# An antibody Fv against an Algoriphagus lipoprotein

The surface covered on this Algoriphagus lipoprotein centered on a loop rich in cysteine and asparagine, flanked by strand and helix residues. The binder was an antibody Fv.

Target sequence: MKINYLVAFATMLVFSFSCQEKENPIQACGVENPVANLTWLNERVEELESTEFGRNYSYISEVLYQGQTLFMEGNCCPNCNSVFTYYDCQGNLFEDEIASTEVTENKLIWKSESSLCTVGE

Starting binder: VH: EVQLVESGGGLVQPGGSLRLSCAASGFTLSKYAIHWVRQAPGKGLEWVASINTKVDYTSYADSVKGRFTISADTSKNTAYLQMNSLRAEDTAVYYCARDDKDYDSDDYDSISSLGYWGQGTLVTVSS VL: DIQMTQSPSSLSASVGDRVTITCRASQSVGIAVAWYQQKPGKAPKLLIYSSSNLQSGVPSRFSGSRSGTDFTLTISSLQPEDFATYYCQQDKYEPWTFGQGTKVEIK

Predicted starting complex, target first:
């Protein structure tokens, strides 16, 4: 099969490693599983998990903007401001104005198990 | 012209009840969330409650949960705040305000902000 | 709850002065901060939404900016009608929270 990220190490498994994906761990900013392995992001997730709002309504996605990986924090709260907060790989707030239509490759990387949001479903 | 008019304030004893009304005109209440924000004499602003009738959603500040109920009658284009078990610290001017986010919009970039406010109604809780 | 800490709590200024009011969020709220003006006996009036957007009908001498969790309201040349109390507010997370206010007075 193909890489991107293909499983094909057995087969590849010399694949060009742009192949394949089936067990493809989440990688961003030079780490697998950024929620677990970027300290600042882990701490942000723990903070969100500590509140009813964070558990019910908050979520984090990994996105691509102009070739740069950003982490996008949003919420599905019905009466809250729906604009997103963007973080760079170091956890700094990304201050450029971003229209949501200009981000790509949106992958949900966290919402609480008890979330009321339907993102990622 | 968008307008919000509060009414129903007055003097009430501790433990008493009042019902505030927020009559809306110039927009359809079912398209926008309504918030109640209060201001104690000489103090700052405090968010109290909100309602979104499109998705049947209400929320409350911890200081009023269990005592206050926000509701709306879309046929009368009016929101309400039922206040029970009133305490002296509930003494304030109560404003209703429209959240400018249009809930019928498909625009996920819609911006929440309180662009339209009523002139407020005074609630005094005193023995 | 997100605390919004305004600074200063009051200031005295003259007509024509540049006035800067700051507000710090206790955690990130992105750009989801609004600024309100309130005159005695009146309802608050929205000036700035989403940290830097000028509300329709508000004079261009008002502006807002953000750096991280620090938000700033600037009045570039203070006018007589600008003596009022100013509040910041975050609206990304419930409960919505306001700063304690900054009173701008005539010097």
């Amino acid at each position: 099969m193909k890489i991107n990220y293909l499983v094909a190490f057995a087969t590849m498994l010399v694949f060009s490693f742009s192949c394949q994906e089936k067990e493809n761990p989440i990688q961003a900013c030079g780490v697998e599983n950024p929620v677990a392995n970027l300290t600042w992001l882990n701490e942000r997730v723990e903070e969100l998990e500590s509140t009813e709002f964070g558990r019910n309504y908050s979520y984090i996605s990994e996105v691509l903007y102009q070739g740069q990986t950003l982490f996008m924090e949003g919420n599905c709260c019905p009466n809250c401001n729906s604009v997103f907060t963007y973080y760079d790989c170091q956890g700094n707030l990304f201050e450029d104005e971003i229209a949501s239509t200009e981000v790509t490759e949106n992958k949900l990387i966290w919402k609480s198990e008890s979330s009321l949001c339907t993102v990622g479903e | 012209e968008v307008q919000l008019v509060e009414s129903g304030g007055g003097l009430v004893q501790p433990g008493g009840s009042l019902r505030l009304s927020c009559a809306a005109s110039g927009f359809t209440l079912s398209k926008y969330a309504i918030h109640w924000v209060r201001q104690a004499p000489g103090k700052g602003l405090e968010w109290v409650a909100s309602i979104n009738t499109k998705v049947d959603y209400t929320s409350y500040a911890d200081s009023v949960k269990g005592r206050f109920t926000i509701s709306a009658d879309t046929s009368k284009n009016t929101a309400y705040l039922q206040m029970n078990s009133l305490r002296a610290e509930d003494t304030a001017v109560y404003y209703c305000a429209r959240d400018d986010k249009d809930y019928d919009s498909d625009d996920y970039d819609s911006i929440s902000s309180l662009g339209y406010w009523g002139q407020g109604t005074l609630v005094t809780v005193s023995s | 709850d997100i605390q919004m800490t305004q600074s200063p709590s009051s200031l005295s200024a003259s007509v024509g002065d540049r006035v800067t009011i700051t507000c710090r969020a206790s955690q990130s709220v992105g750009i989801a901060v609004a600024w309100y003006q309130q005159k005695p006996g009146k309802a608050p009036k929205l000036l700035i939404y989403s940290s830097s957007n000028l509300q329709s009908g508000v004079p261009s001498r008002f502006s807002g900016s953000r750096s991280g969790t620090d938000f700033t309201l600037t009045i570039s040349s203070l006018q007589p009608e600008d003596f009022a109390t100013y509040y910041c507010q975050q609206d990304k997370y419930e409960p919505w929270t306001f700063g304690q206010g900054t009173k701008v007075e005539i010097k």

Heavy and light chain residues carry H: and L:, and unprefixed residues belong to the target; numbering is sequential along each chain. All structures and binding effects were computed, and none was measured.

Initially, the heavy chain covered Pro78 and Asn79, both chains met Asn81, and the light chain extended over Phe53, Val83 and Thr85. Each round mutated the parent, the best design up to that point.

## Round 1: L:Ser28→Leu

According to the model, L:Ser28→Leu in CDR-L1 probably left affinity about unchanged. Leucine lay against Tyr87 and Leu93, as serine had, so its greasy bulk found no new partner. Elsewhere, L:Trp96 gained a hydrogen bond to the Asn79 backbone, while L:Gln27 lost one to Arg44. The parent was kept.

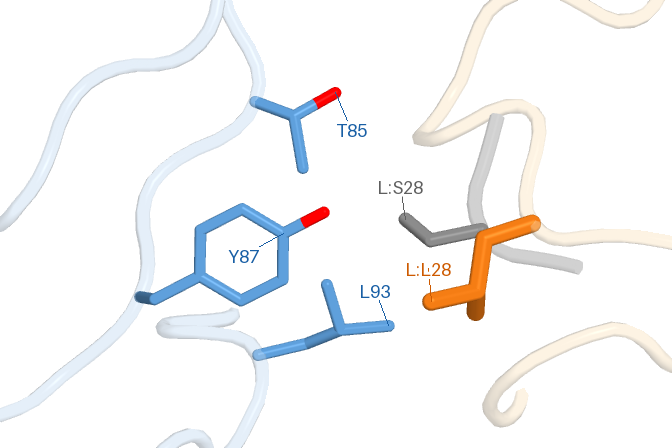
L:Ser28→Leu beside Thr85, Tyr87 and Leu93, with the old side chain gray, the new one orange and target residues blue. In every panel, a dashed line is a polar contact in that particular model; a bond that most other predictions lack is treated as absent in the text.

## Round 2: H:Ser112→Pro

The predicted effect of H:Ser112→Pro in CDR-H3 was favorable. Serine had rested on Asn81, whereas proline made no steady target contact. However, H:Lys101 now met Asn81, H:Tyr108 packed against Ser82, and H:Tyr103 bonded to the Asn79 backbone. Proline restricts backbone rotation and may have helped by positioning its neighbors. It was carried forward.

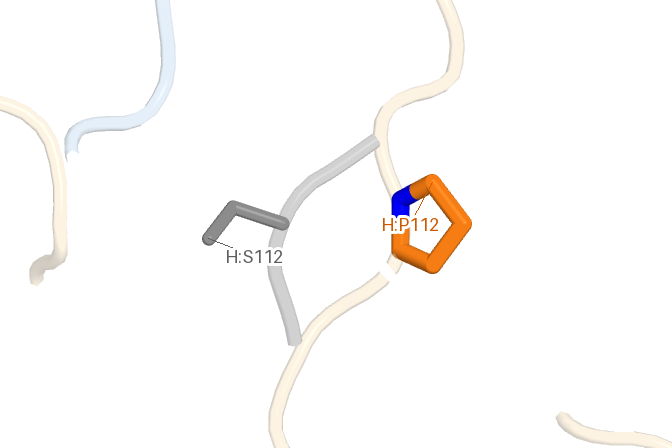
H:Ser112→Pro, with the old binder overlaid on the new pose and no target residue near enough to draw.

## Round 3: L:Ser28→Pro

L:Ser28→Pro in CDR-L1 favored binding in the model. Serine, which in this parent bonded to Thr85 and touched Leu93, gave way to a ring lying against Tyr87 and Leu93. Leucine had reached the same pair without benefit, suggesting that backbone restraint mattered more than hydrophobicity. The proline joined the parent.

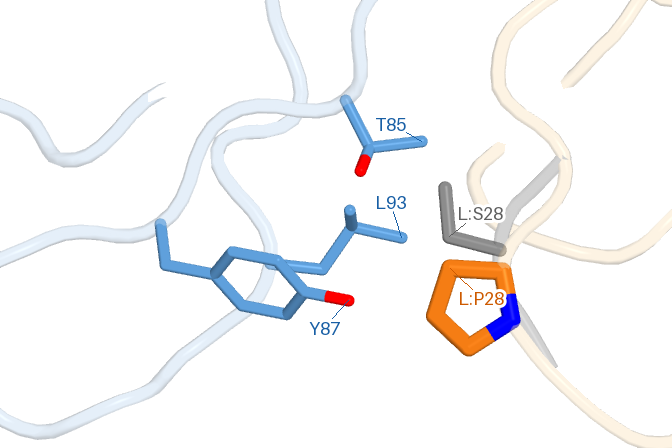
L:Ser28→Pro with Thr85, Tyr87 and Leu93.

## Round 4: L:Lys92→Leu

The L:Lys92→Leu variant looked like neither a better nor a worse binder in the prediction. This CDR-L3 lysine had hydrogen-bonded to Thr85, to the Glu73 and Val83 backbones and, through its own backbone, to Asn75. Leucine, with no side-chain donor, merely packed against Asn81, and H:Ser50 lost its bond to Asn79. The contacts did not explain why this cost so little. The parent stayed.

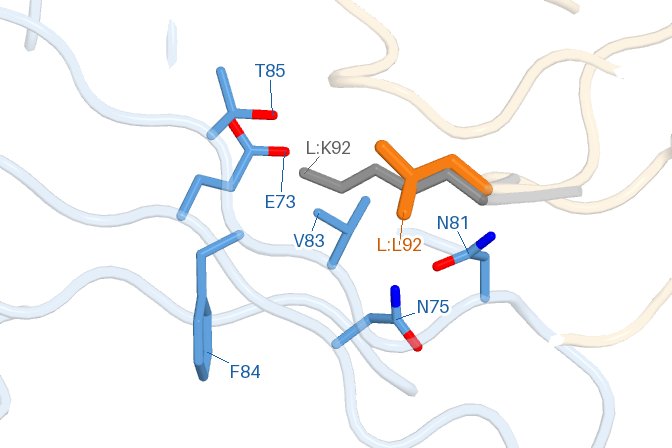
L:Lys92→Leu among Glu73, Asn75, Asn81, Val83, Phe84 and Thr85.

## Round 5: H:Tyr57→Arg

H:Tyr57→Arg in CDR-H2 was predicted to be affinity-lowering. The binder's tyrosine had lain against Pro78, Asn79 and the target's own Tyr57. Arginine added a hydrogen bond to that target tyrosine but left Asn79. A broad aromatic ring probably suited this uncharged patch better than a flexible cation, and the tyrosine was retained.

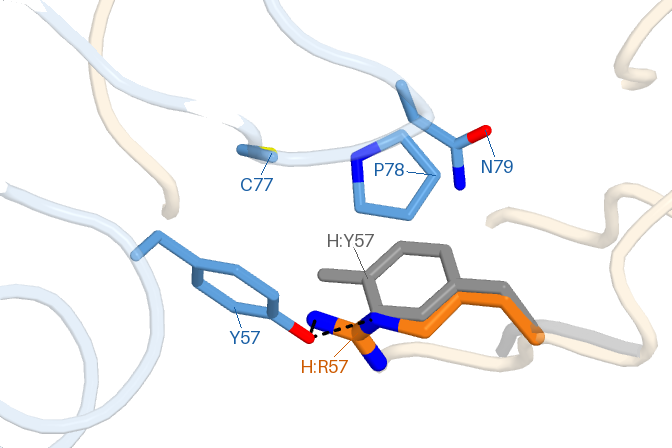
H:Tyr57→Arg facing the target's Tyr57, Cys77, Pro78 and Asn79.

## Round 6: L:Ile31→Asn

By the model's estimate, L:Ile31→Asn in CDR-L1 probably raised affinity. Isoleucine had packed against Val83, which asparagine only grazed. H:Tyr108 and L:Lys92 moved against Val83 instead, while CDR-H3 gave up contacts with Ala99 and Ser100 and the packing of H:Ile111 on Ser82. Removing a branched side chain may have let neighbors settle, although the contacts offered no clear explanation. Asparagine was adopted.

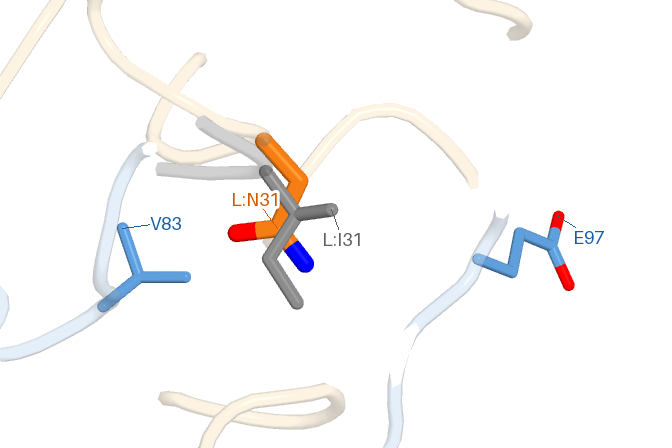
L:Ile31→Asn near Val83 and Glu97.

## Round 7: H:Ala33→Ser

For H:Ala33→Ser in CDR-H1, the computed effect was neutral. Alanine had scarcely reached Asn79, and the new hydroxyl hydrogen-bonded to it; H:Tyr103 also gained a bond to its backbone. Such bonds may only have repaid the cost of displacing water. The mutation was set aside.

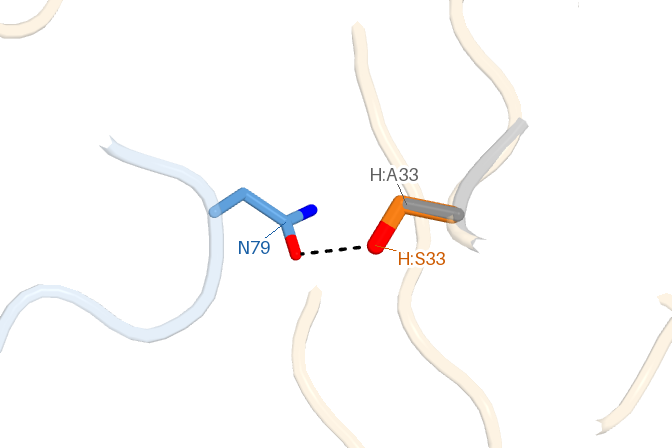
H:Ala33→Ser next to Asn79.

## Round 8: L:Lys92→Leu

L:Lys92→Leu in CDR-L3, tried on the current parent, disfavored predicted binding. Leucine again traded the lysine's hydrogen bonds for packing against Asn81. This time, the packing of both L:Lys92 and H:Tyr108 on Val83 also disappeared. Those contacts had arrived with L:Asn31, which may explain why a previously tolerated mutation now carried a cost. Lysine remained.

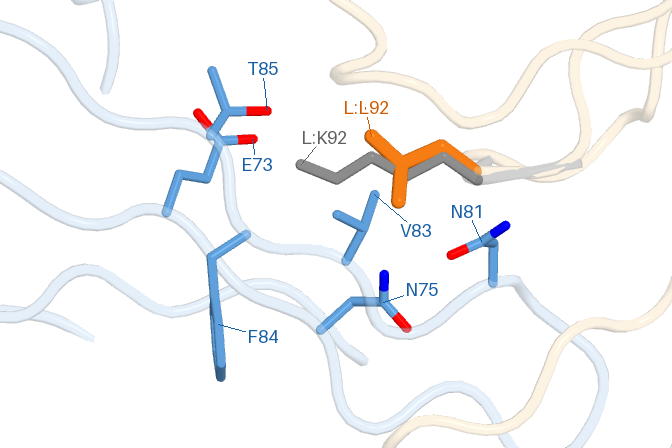
L:Lys92→Leu with Glu73, Asn75, Asn81, Val83, Phe84 and Thr85.

## Round 9: L:Gly30→Ser

As modelled, the L:Gly30→Ser variant appeared to bind about as well as the parent. Glycine in CDR-L1 had only brushed Val83, Phe84 and Thr85; serine packed against Val83 and bonded to the Phe84 backbone. Meanwhile, L:Pro28 left Tyr87 and L:Lys92 lost its bond to Glu73, perhaps cancelling the gain. The parent was unchanged.

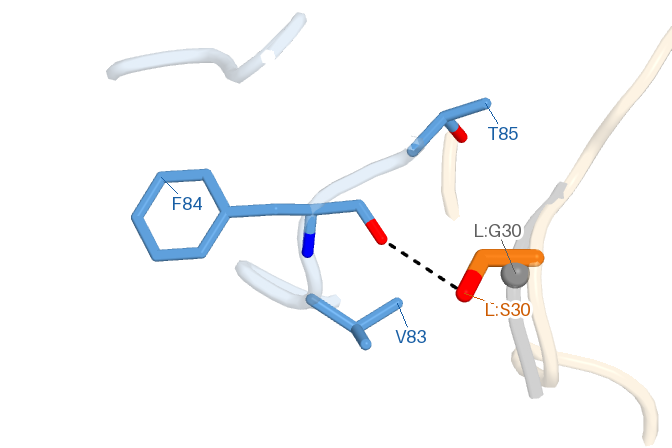
L:Gly30→Ser beside Val83, Phe84 and Thr85.

## Round 10: H:Ile111→Glu + L:Pro28→Ser + L:Lys92→Asn

H:Ile111→Glu + L:Pro28→Ser + L:Lys92→Asn was computed to be affinity-lowering. In CDR-H3, glutamate lost isoleucine's packing against Asn81 and found no steady partner. L:Ser28 bonded to Thr85 but left Tyr87. The shorter L:Asn92 bonded to the Ser82 and Val83 backbones but no longer reached Glu73 or Thr85. The loss could not be assigned to any one mutation, and all were discarded.

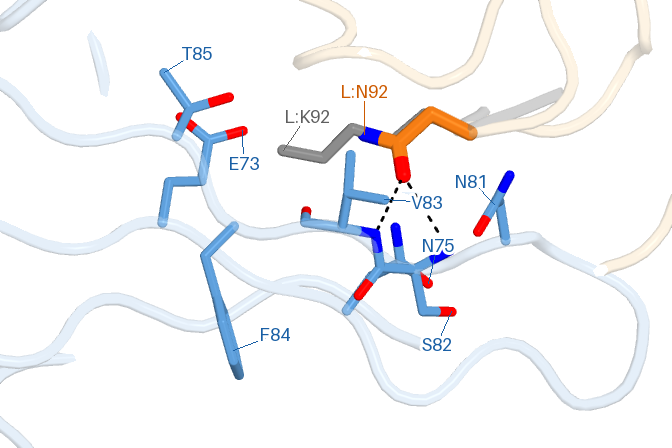
L:Lys92→Asn among Glu73, Asn75, Asn81, Ser82, Val83, Phe84 and Thr85.

## Round 11: H:Ser110→Arg + L:Gly30→Ser + L:Lys92→Leu

The model indicated that H:Ser110→Arg + L:Gly30→Ser + L:Lys92→Leu probably boosted affinity. In CDR-H3, serine had made no steady contact. Arginine hydrogen-bonded to the Asn75 side chain and the backbones of Asn75, Cys77 and Cys80, packed against Pro78 and Ser82, and bonded to Ser82 through its own backbone. A guanidinium group is well suited to gathering carbonyl oxygens along a loop.

L:Ser30 again engaged Val83 and Phe84, L:Leu92 exchanged lysine's bonds for packing against Asn81, and H:Pro112 now met Cys80 and Asn81. Neither light chain mutation had helped this parent alone, making arginine the likeliest contributor, but it was never tested separately. All three were carried forward.

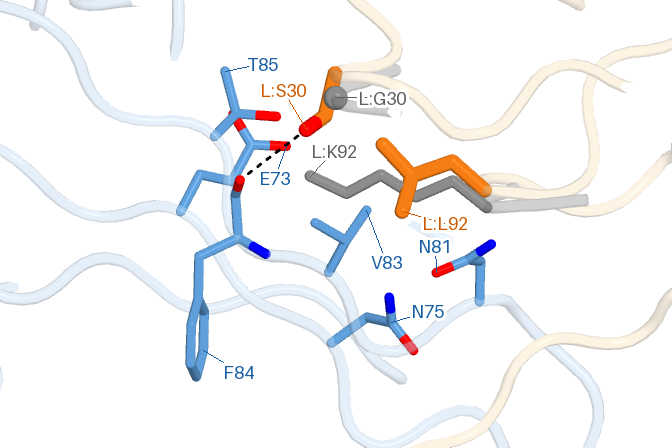
L:Lys92→Leu + L:Gly30→Ser with Glu73, Asn75, Asn81, Val83, Phe84 and Thr85.

## Round 12: L:Asp91→Asn

L:Asp91→Asn in CDR-L3 had a neutral predicted effect. Both residues hydrogen-bonded to Asn81, including backbone to backbone. Their shapes are similar, and the negative charge was apparently dispensable against this uncharged partner. Aspartate stayed.

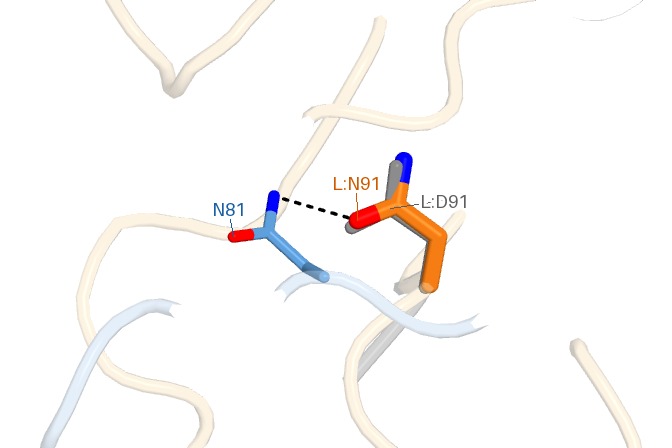
L:Asp91→Asn opposite Asn81.

## Round 13: H:Pro112→Ser

The reversion H:Pro112→Ser in CDR-H3 disfavored binding in the calculation. Proline had nestled against Asn79, Cys80 and Asn81. Serine bonded to the Asn79 and Asn81 backbones instead, but H:Arg110 lost its bonds to Asn75 and Cys77. This again suggested that proline held its neighbors in place, and it was kept.

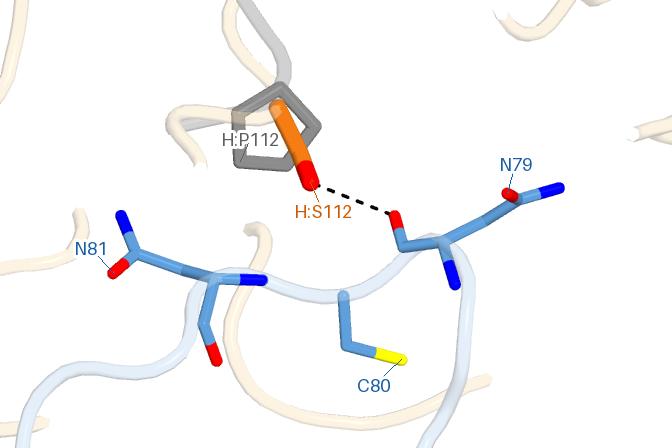
H:Pro112→Ser against Asn79, Cys80 and Asn81.

## Round 14: H:Tyr57→Phe + H:Pro112→Ala + L:Glu94→Gln

The H:Tyr57→Phe + H:Pro112→Ala + L:Glu94→Gln variant looked like a far worse binder in the prediction. H:Phe57 kept the tyrosine's packing and added Cys77. H:Ala112 abandoned Asn79 and Cys80 and only skimmed Asn81, while H:Arg110 lost its bond to the Asn75 backbone. In CDR-L3, L:Gln94 kept Phe53 and Cys80 but left Cys77. H:Asp62 also approached the like-charged Glu52. Losing proline plausibly contributed, but the effects could not be separated, and the parent stood.

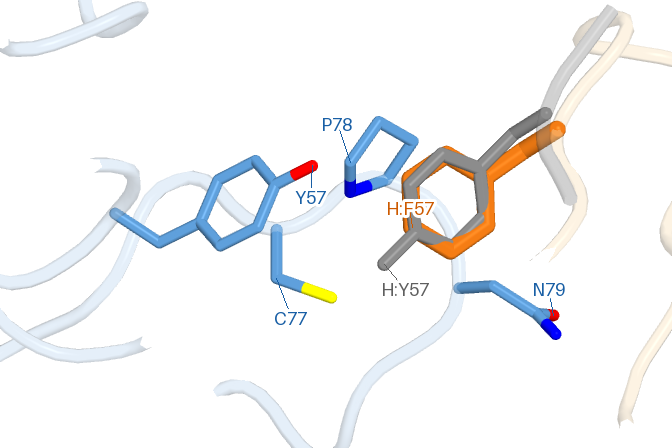
H:Tyr57→Phe facing the target's Tyr57, Cys77, Pro78 and Asn79.

## The resulting design

The best design came from round 11 and carried H:Ser110→Arg + H:Ser112→Pro + L:Ser28→Pro + L:Gly30→Ser + L:Ile31→Asn + L:Lys92→Leu. It was predicted to bind far better than the starting Fv, with a confidently modelled interface.

Final binder: VH: EVQLVESGGGLVQPGGSLRLSCAASGFTLSKYAIHWVRQAPGKGLEWVASINTKVDYTSYADSVKGRFTISADTSKNTAYLQMNSLRAEDTAVYYCARDDKDYDSDDYDRIPSLGYWGQGTLVTVSS VL: DIQMTQSPSSLSASVGDRVTITCRASQPVSNAVAWYQQKPGKAPKLLIYSSSNLQSGVPSRFSGSRSGTDFTLTISSLQPEDFATYYCQQDLYEPWTFGQGTKVEIK

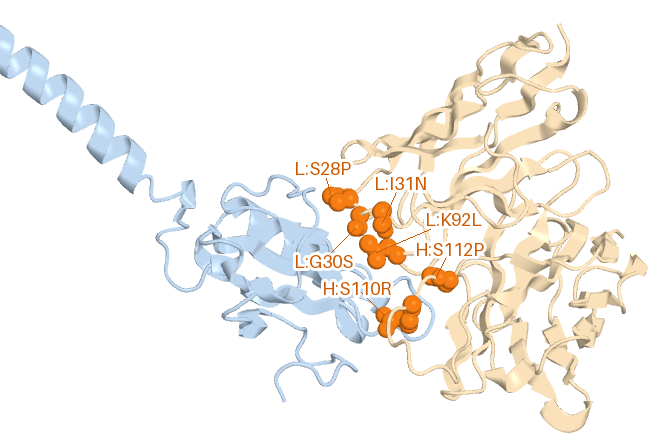
The whole final complex, with the target pale blue, the binder pale orange and side chains that differ from the start as orange spheres.

## What the target wants

The predictions favored a firm hold on the stretch from Asn75 to Ser82. In the best design, H:Arg110 supplied a long hydrogen-bond donor for its backbone, with a rigid proline at H:112 alongside. An aromatic ring at H:57 covered Pro78, H:Asn52 bonded to Asn79, and either aspartate or asparagine at L:91 served Asn81.

Around that center, the model preferred proline at L:28 near Leu93, and asparagine over isoleucine at L:31. L:Tyr93 bonded to Arg44 and Glu73 and joined L:Glu94 against Phe53, while the framework's H:Lys65 formed a salt bridge with Glu52.

The predictions argued against arginine at H:57 and against giving up H:Pro112. Removing the donor at L:92 paid off only in combination with H:Arg110 and L:Ser30. An added hydrogen bond was often no improvement, particularly when neighboring residues lost their own contacts.